Side-chain requirements of a nanobody interface with a bacterial ferredoxin domain

The target is a bacterial (2Fe-2S) ferredoxin domain-containing protein, and the binder is a nanobody, numbered sequentially along its chain. Every structure described here, and every gain, loss or lack of change in binding, is a computational estimate rather than a measurement.

Target sequence: MSVQFCIGGCCTRAGAREAYEALLDSLKEAGALGKVSVVPVDCVDMCSDAPVLRQLPDRKWARRVSPAWAARLGRDLAKDRRAR

Starting nanobody: QVQLQESGGGLVQAGDSLRLSCAASGRTYLLSIMGWFRQAPGKEREFVAGIETKGGRTHYADFVKGRFTISRDNVKNTVYLQMNSLKPEDTAVYYCAAAFGSLRIRREDYWAYWGQGTQVTVSS

Modelled complex:
Amino acid sequence: MSVQFCIGGCCTRAGAREAYEALLDSLKEAGALGKVSVVPVDCVDMCSDAPVLRQLPDRKWARRVSPAWAARLGRDLAKDRRAR
Amino acid sequence: QVQLQESGGGLVQAGDSLRLSCAASGRTYLLSIMGWFRQAPGKEREFVAGIETKGGRTHYADFVKGRFTISRDNVKNTVYLQMNSLKPEDTAVYYCAAAFGSLRIRREDYWAYWGQGTQVTVSS
């Protein structure tokens, strides 16, 4: 399982740091930091939708990712390693 | 949160050595690279050196030319900058910084956490 997370300049201005922290915190709390790969990626030209992330192999970006949404995603990924 | 605390700055003479330290605390598992930037009066902040938290790969700005060495104590989450053969043009505020990934490491806007800075002054 791999999650690409944009950390480019516009994503940072839109709150990517806080969402990234929340995602990784929830994975750590669930013991999944080694099982779920979170890959920081450069700007993807989606500034009006930032912060953005996507779960591979799905190539569509989740948009306007909040810290709360990211924390929930991390918990879900930790529980279901094959479905999401 | 991640907090970065620099120490070791001061006033030295040209040719002297100085060692800067930066201790990271908090959720340090978030960090992929730690490093140093500097800012001289009237100039933009510039990358000095970085060290990746996995594997210990090091990166240096061209002006370093082997005079500075970055290292890391993984147990303490502390990064050191050994600065040898200091010159007056090395006078600057040195900032510790940390980032989520090793992307465009020479650009300050890719670094998520910053210390308050420590002054290094090199007199002739």
């Amino acid at each position: 399982m791999s999650v690409q997370f944009c950390i480019g300049g516009c994503c940072t201005r839109a709150g990517a740091r806080e969402a990234y922290e929340a995602l990784l915190d929830s994975l750590k709390e669930a013991g999944a930091l080694g099982k779920v790969s979170v890959v920081p990626v450069d700007c993807v030209d989606m500034c009006s939708d930032a912060p953005v992330l996507r779960q591979l192999p799905d190539r569509k970006w989740a948009r306007r990712v909040s810290p709360a949404w990211a924390a929930r995603l991390g918990r879900d990924l930790a529980k279901d390693r094959r479905a999401r | 949160q991640v907090q970065l605390q620099e120490s070791g700055g001061g006033l030295v003479q040209a040719g002297d050595s100085l060692r800067l330290s930066c201790a990271a605390s908090g959720r340090t598992y978030l960090l992929s690279i730690m490093g140093w930037f500097r800012q001289a009066p009237g100039k933009e902040r510039e990358f000095v050196a970085g060290i990746e938290t996995k594997g210990g790969r090091t990166h240096y700005a061209d002006f370093v030319k082997g005079r500075f060495t970055i290292s890391r104590d993984n147990v303490k989450n502390t990064v050191y900058l050994q600065m040898n053969s200091l010159k007056p043009e090395d006078t600057a505020v040195y900032y510790c910084a940390a980032a989520f990934g090793s992307l465009r490491i020479r650009r300050e806007d890719y670094w998520a956490y910053w210390g308050q800075g420590t002054q290094v002054t090199v007199s002739s």

The starting design sits with two loops against the target. In CDR1, Arg27, Tyr29 and Leu30 lie along the target helix that carries Tyr20, Glu21, Leu24, Asp25 and Lys28. In CDR3, Phe100 and Tyr113 meet the same helix around Arg17, while Leu103, Arg104 and Tyr110 cover a neighboring patch formed by target Ile7, Gly8 and Pro40 to Asp42. Each mutant is made from, and compared with, the best design so far, called the parent.

(1) Tyr113 in CDR3, which rests against target Arg17 and hydrogen bonds to Glu21, is changed to Lys. The mutant ranks about level with the parent, which is kept. Lys113 only grazes Glu21. Elsewhere, binder Phe100 leaves target Ile7 for Glu21, and the backbones of binder Phe100 and Asp109 gain hydrogen bonds to target Tyr20 and Arg17, respectively. These adjustments may offset the lost tyrosine contacts.

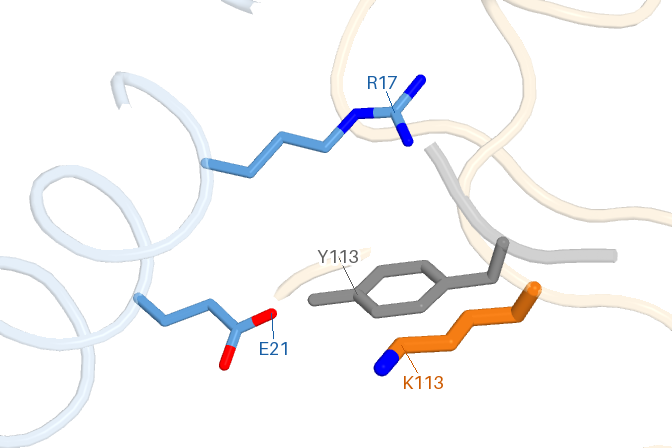
Tyr113 to Lys beside target Arg17 and Glu21, with the old side chain in gray, the new one in orange and target residues in blue. Throughout, dashed lines are the polar contacts of just the one model drawn; the text goes by what most predictions agree on, which may be fewer bonds.

(2) This mutant combines Leu30 to Phe, Phe100 to Val, Arg104 to Met and Tyr110 to Thr. Leu30 and Phe100 lie against the target helix, while Arg104 and Tyr110 both bond to target Asp42. It is predicted to bind worse, and no reliable pose emerges. Losing both polar partners of Asp42 is a plausible cause, though no single mutation can be blamed.

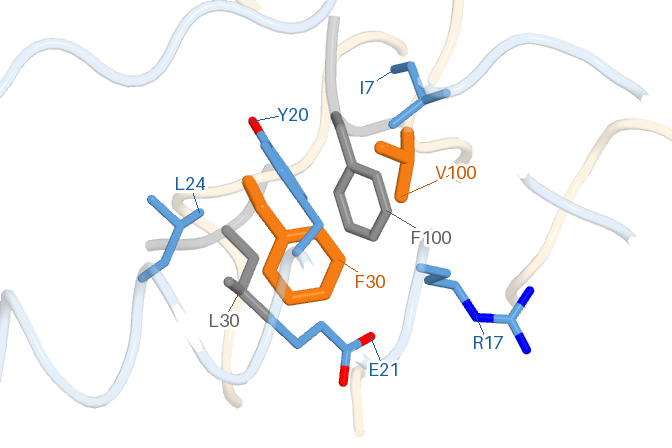
Phe100 to Val and Leu30 to Phe, with target Ile7, Arg17, Tyr20, Glu21 and Leu24.

(3) Tyr29 to Lys is paired with Tyr113 to Gln. Tyr29 lies against target Leu24, Lys28 and Leu33 and hydrogen bonds to Asp25, while Tyr113 touches Arg17 and Glu21. The predicted effect is negative, with the binding geometry unresolved. Since position 113 tolerates lysine, suspicion falls on the loss of Tyr29.

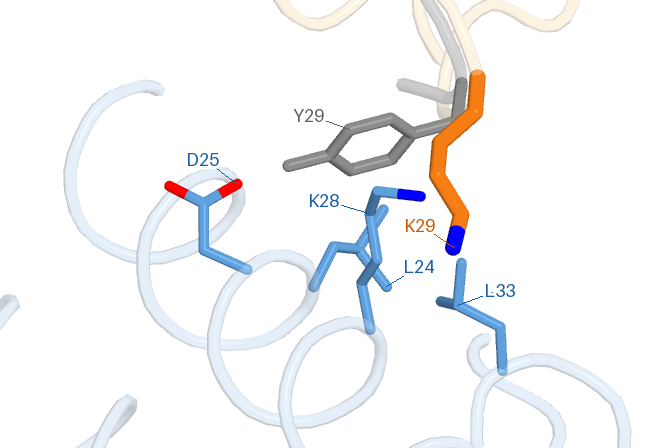
Tyr29 to Lys, with target Leu24, Asp25, Lys28 and Leu33.

(4) Tyr29 to His, made alone, replaces the CDR1 ring that spans target Leu24, Asp25, Lys28 and Leu33. The mutation is predicted to impair binding, and the nanobody cannot be placed with confidence. Histidine is shorter and more polar, so it probably cannot both cover the leucines and reach Asp25.

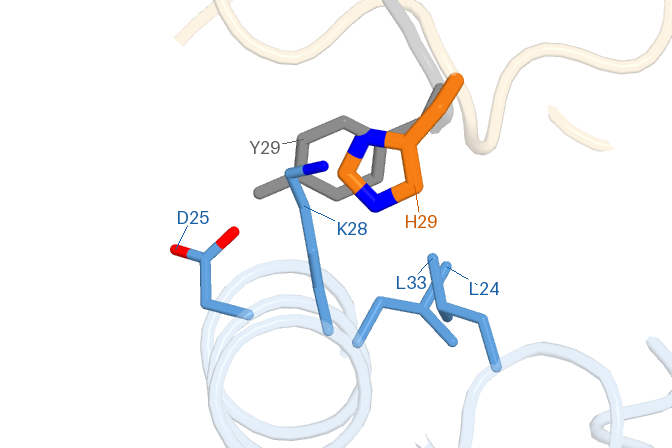
Tyr29 to His beside target Leu24, Asp25, Lys28 and Leu33.

(5) Tyr29 to Gln is combined with Leu103 to Phe. The tyrosine sits by target Leu24 and Leu33, and the CDR3 leucine lies on target Ile7, Pro40 and Val41. The mutant ranks worse and has no dependable pose. Glutamine can hydrogen bond but lacks a broad nonpolar face, which may suffice to explain the result without implicating Phe103.

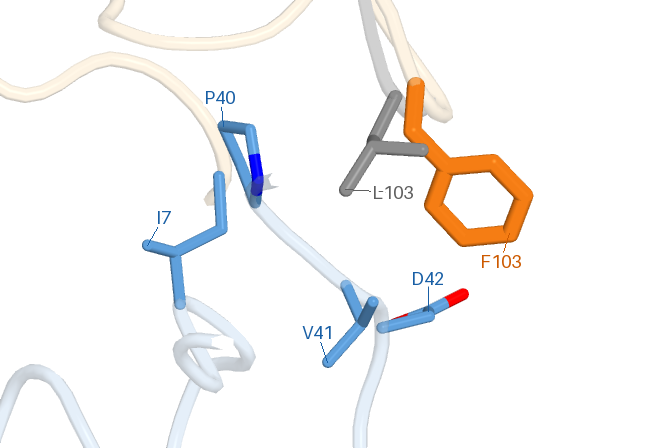
Leu103 to Phe, with target Ile7, Pro40, Val41 and Asp42.

(6) The mutations are Tyr29 to His, Phe100 to Leu, Leu103 to His and Tyr110 to Phe. Tyr29 bonds to target Asp25 and Tyr110 to Asp42, while Phe100 and Leu103 share target Ile7. The combination is computed to be unfavorable, and its placement is uncertain. Because His29 alone already ranks worse, little can be concluded about the CDR3 mutations.

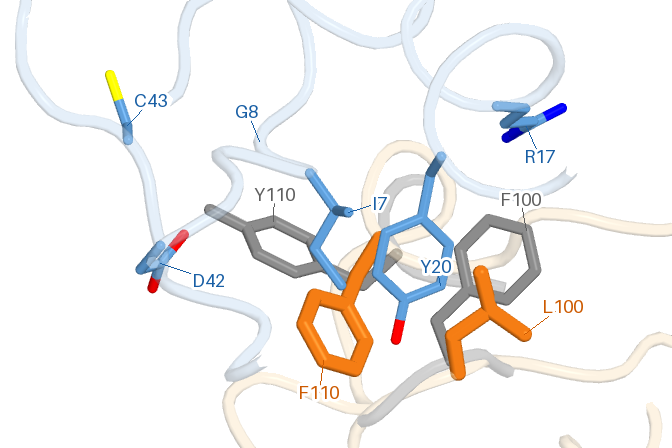
Phe100 to Leu and Tyr110 to Phe, with target Ile7, Gly8, Arg17, Tyr20 and Asp42.

(7) Leu30 to Phe, Leu103 to Ile, Arg104 to Tyr and Tyr113 to Trp are made together. Leu30 and Tyr113 contact the target helix, Leu103 covers target Pro40 and Val41, and Arg104 pairs with Asp42. The mutant is predicted to bind worse, with no trustworthy complex to inspect. Added bulk or the missing salt bridge could each be responsible.

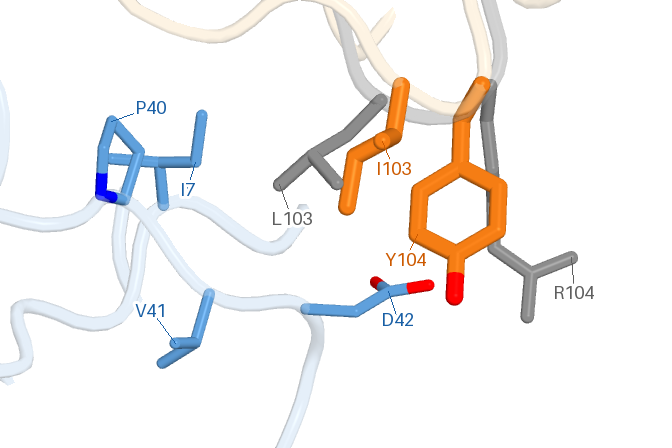
Arg104 to Tyr and Leu103 to Ile, with target Ile7, Pro40, Val41 and Asp42.

(8) Tyr29 to Trp accompanies Arg104 to Phe, replacing the respective partners of target Asp25 and Asp42. The predicted effect is negative, and the pose is unsettled. Tryptophan keeps an aromatic face but lacks the hydroxyl, and phenylalanine cannot pair with a carboxylate, so both aspartates may lose a partner.

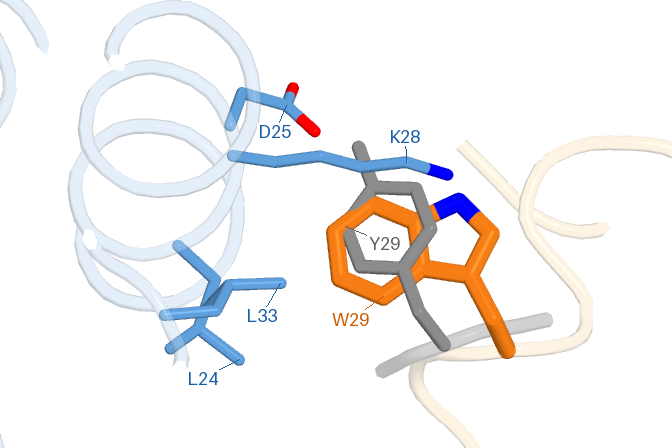
Tyr29 to Trp, with target Leu24, Asp25, Lys28 and Leu33.

(9) Tyr29, between target Asp25 and Lys28 and against Leu24 and Leu33, is changed to Arg. This mutant ranks worse and yields no convincing pose. Arginine could in principle pair with Asp25, but it would bring positive charge near Lys28 and probably cover the leucines poorly.

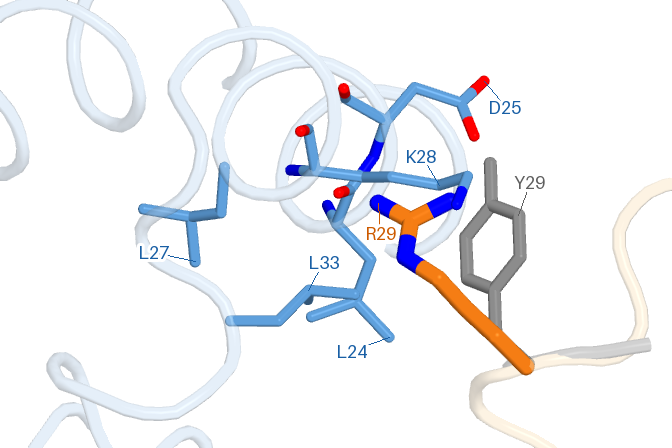
Tyr29 to Arg, with target Leu24, Asp25, Leu27, Lys28 and Leu33.

(10) Tyr29 to Glu puts the opposite charge at the same site, beside target Asp25 and Lys28. It is computed to be unfavorable, again without a well-defined complex. Glutamate might attract Lys28 but would repel Asp25. Since neither charge suits the position, the likelier common cause is loss of the tyrosine's ring and hydroxyl.

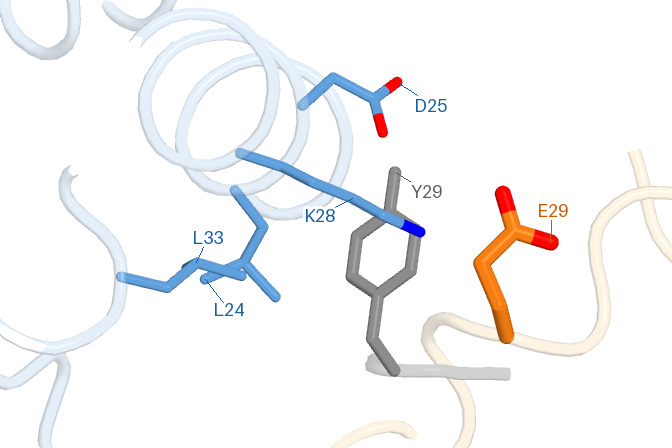
Tyr29 to Glu, with target Leu24, Asp25, Lys28 and Leu33.

(11) Leu30 in CDR1, which lies on target Tyr20, Glu21 and Leu24, is changed to Tyr. The mutation is predicted to improve binding, and this mutant becomes the parent. Tyr30 keeps contact with Glu21 and Leu24, gives up Tyr20, and both touches and hydrogen bonds to Asp25. Binder Arg27 loses its salt bridge to target Glu21. A ring with a polar tip appears to suit this mixed nonpolar and acidic surface well enough to outweigh that loss.

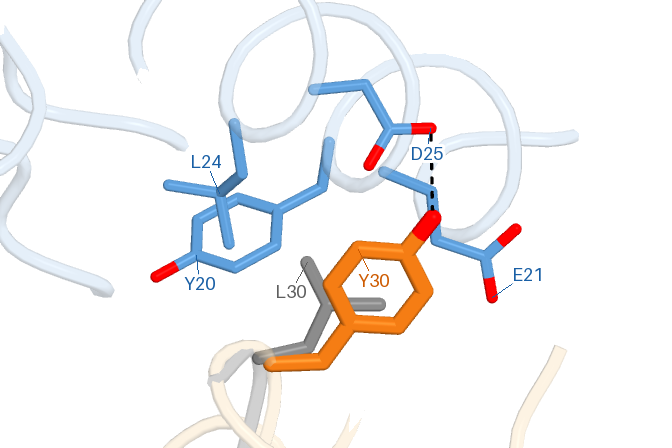
Leu30 to Tyr, with target Tyr20, Glu21, Leu24 and Asp25.

(12) Tyr29 to His is joined by Leu103 to Arg. Tyr29 retains its contacts around target Asp25, and Leu103 now touches target Asp42 as well as Ile7, Pro40 and Val41. The mutant ranks far worse, and its docking is unreliable. His29 is already a predicted liability, so the effect of arginine near Asp42 cannot be separated out.

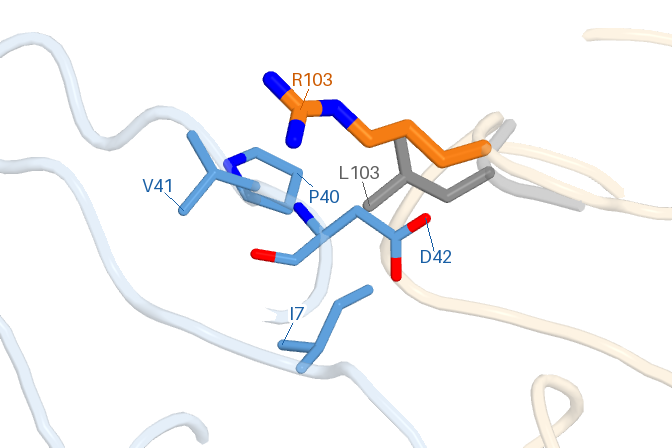
Leu103 to Arg, with target Ile7, Pro40, Val41 and Asp42.

(13) Tyr30 to Arg and Leu103 to Pro replace the new partner of target Asp25 and the residue covering Pro40 and Val41. The pair is predicted to impair binding severely, leaving no credible pose. Arginine may fit poorly against target Leu24, and proline may distort CDR3.

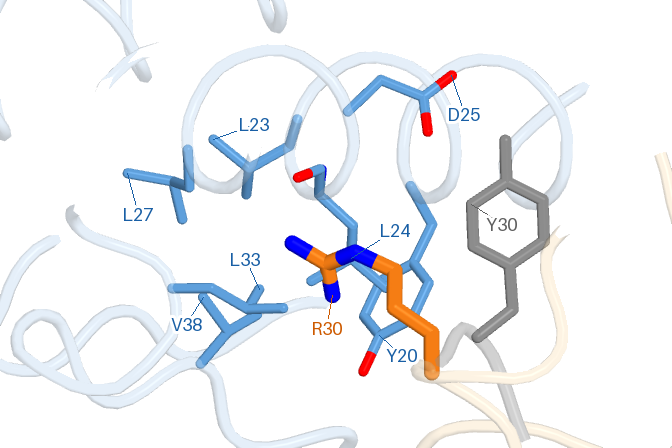
Tyr30 to Arg, with target Tyr20, Leu24, Asp25 and Leu33.

(14) Phe100 in CDR3, which lies against target Ile7, Arg17 and Tyr20, is changed to Asn. The predicted effect is strongly negative, and no pose can be assigned with confidence. A small polar amide presumably cannot replace the nonpolar surface that meets Tyr20 and the aliphatic stem of Arg17.

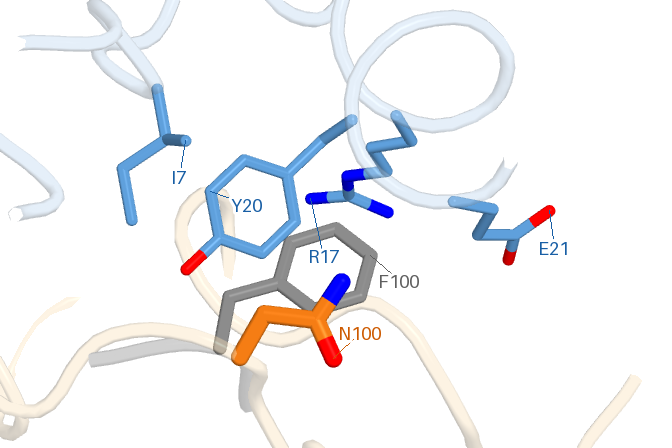
Phe100 to Asn, with target Ile7, Arg17, Tyr20 and Glu21.

(15) Tyr29 to Lys is combined with Gly101 to Ser. Tyr29 covers target Leu24 and Leu33, whereas Gly101 only brushes target Ile7 and Pro40. The mutant is predicted to bind much worse, and its orientation is undetermined. This fits the other Tyr29 replacements, although serine might also restrict the loop.

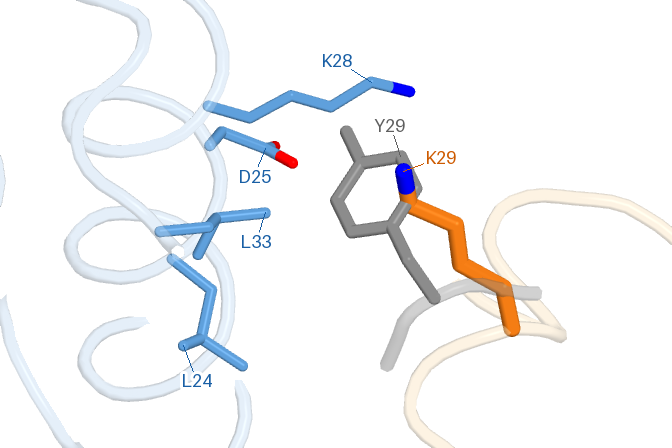
Tyr29 to Lys beside target Leu24, Asp25, Lys28 and Leu33.

(16) Arg27 to Lys is paired with Ala112 to Pro. Arg27 rests on target Asp25 and forms a salt bridge with it, while Ala112 touches target Arg17 and hydrogen bonds to it through its backbone. The combination is computed to be favorable and is carried forward as the parent. Lys27 keeps the salt bridge with less packing, and Pro112 keeps both interactions with Arg17. The contacts do not explain the gain, though proline may stiffen CDR3.

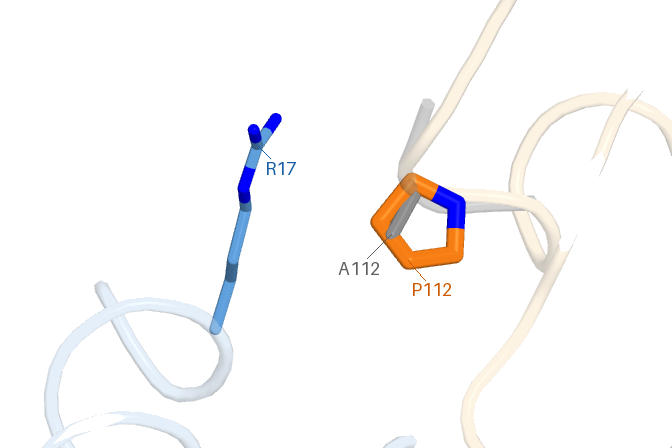
Ala112 to Pro, with target Arg17.

(17) The mutations are Tyr30 to Thr, Phe100 to Leu, Tyr110 to Ser and Pro112 to Phe. The tyrosines bond to target Asp25 and Asp42, respectively, and Phe100 and Pro112 both touch target Arg17. The mutant ranks far worse, with no reliable model of the complex. Threonine and serine keep a hydroxyl but lose the ring and its reach, which may be the main cost.

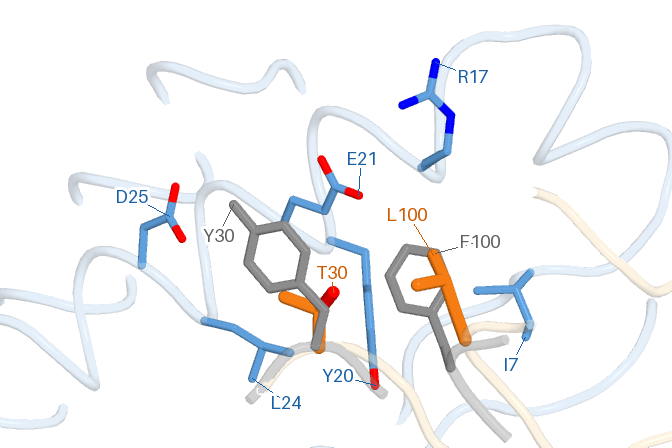
Phe100 to Leu and Tyr30 to Thr, with target Arg17, Tyr20, Glu21, Leu24 and Asp25.

(18) Tyr29 to His and Tyr30 to Leu replace both CDR1 tyrosines, which lie on target Leu24 and hydrogen bond to Asp25. The predicted effect is strongly negative, and the placement is doubtful. The result agrees with mutants 4 and 11, in which tyrosine is favored at each position separately.

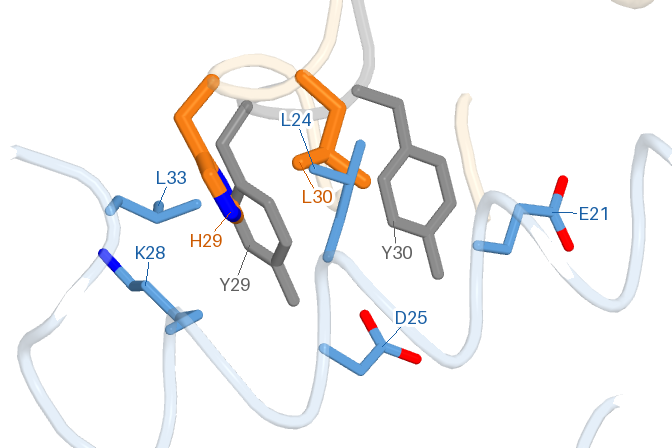
Tyr30 to Leu and Tyr29 to His, with target Glu21, Leu24, Asp25, Lys28 and Leu33.

(19) This mutant combines Thr53 to Ile, Phe100 to Leu, Leu103 to His and Pro112 to Ala. Thr53 in CDR2 has no persistent target contact. Phe100 touches target Ile7, Arg17, Tyr20 and Glu21, Leu103 covers Ile7 and Pro40 to Asp42, and Pro112 meets Arg17. The mutant is predicted to bind better and becomes the parent. His103 hydrogen bonds to the backbone of target Pro40 and Asp42 while lying against Val41 and Asp42. Leu100 keeps the helix contacts but releases Ile7, which binder Tyr110 now touches and engages through a hydrogen bond to the target backbone. Ala112 still touches Arg17 but loses the backbone hydrogen bond, and Ile53 makes no lasting contact. The new bonds to the target backbone plausibly drive the gain, although no mutation is isolated. Leu100 and His103 also occur in mutant 6, where His29 or Phe110 may mask their effect.

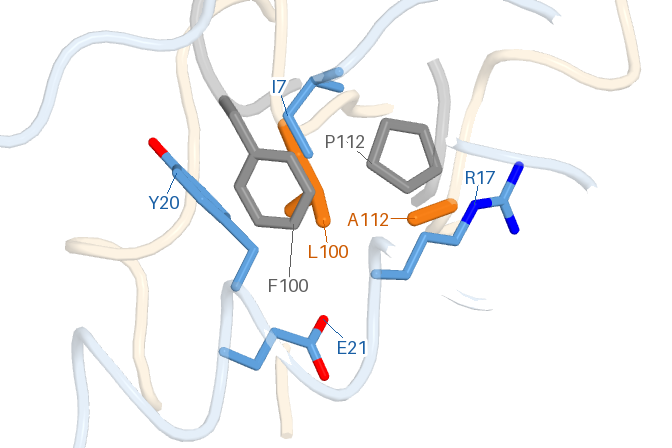
Phe100 to Leu and Pro112 to Ala, with target Ile7, Arg17, Tyr20 and Glu21.

Mutant 19 is the best design overall and ranks far better than the start, with moderate confidence in its predicted interface. It carries Arg27 to Lys, Leu30 to Tyr, Thr53 to Ile, Phe100 to Leu and Leu103 to His.

Final nanobody: QVQLQESGGGLVQAGDSLRLSCAASGKTYYLSIMGWFRQAPGKEREFVAGIEIKGGRTHYADFVKGRFTISRDNVKNTVYLQMNSLKPEDTAVYYCAAALGSHRIRREDYWAYWGQGTQVTVSS

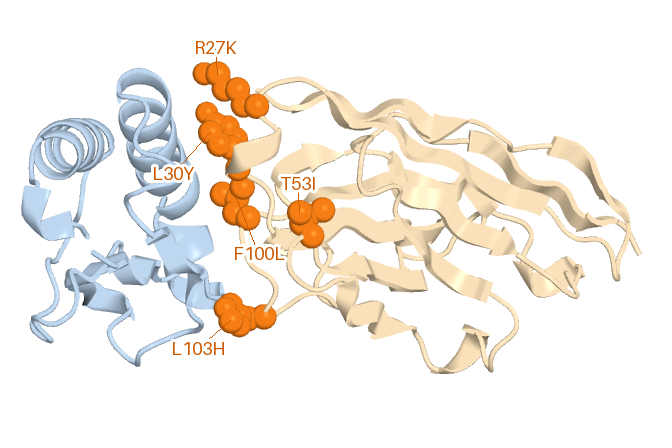
The final complex, with the target in pale blue, the binder in pale orange and side chains that differ from the start as orange spheres.

Against this target, the predictions favor tyrosines at binder positions 29 and 30, covering target Leu24 and hydrogen bonding to Asp25, with a positive residue at 27 to pair with the same aspartate. Position 100 appears to need a sizable nonpolar side chain, Phe or Leu, against target Arg17 and Tyr20. Position 103 accommodates leucine, or histidine that bonds to the target backbone at Pro40 and Asp42. Binder Arg104, paired with target Asp42, and Tyr110, over target Ile7 and Gly8, are best retained, although neither is tested alone. Position 112 accepts Ala or Pro, and 113 tolerates lysine. The predictions argue most clearly against replacing Tyr29 and against a small polar residue at 100. Binder Arg107 remains close to target Arg13, a pairing of like charges whose cost is untested.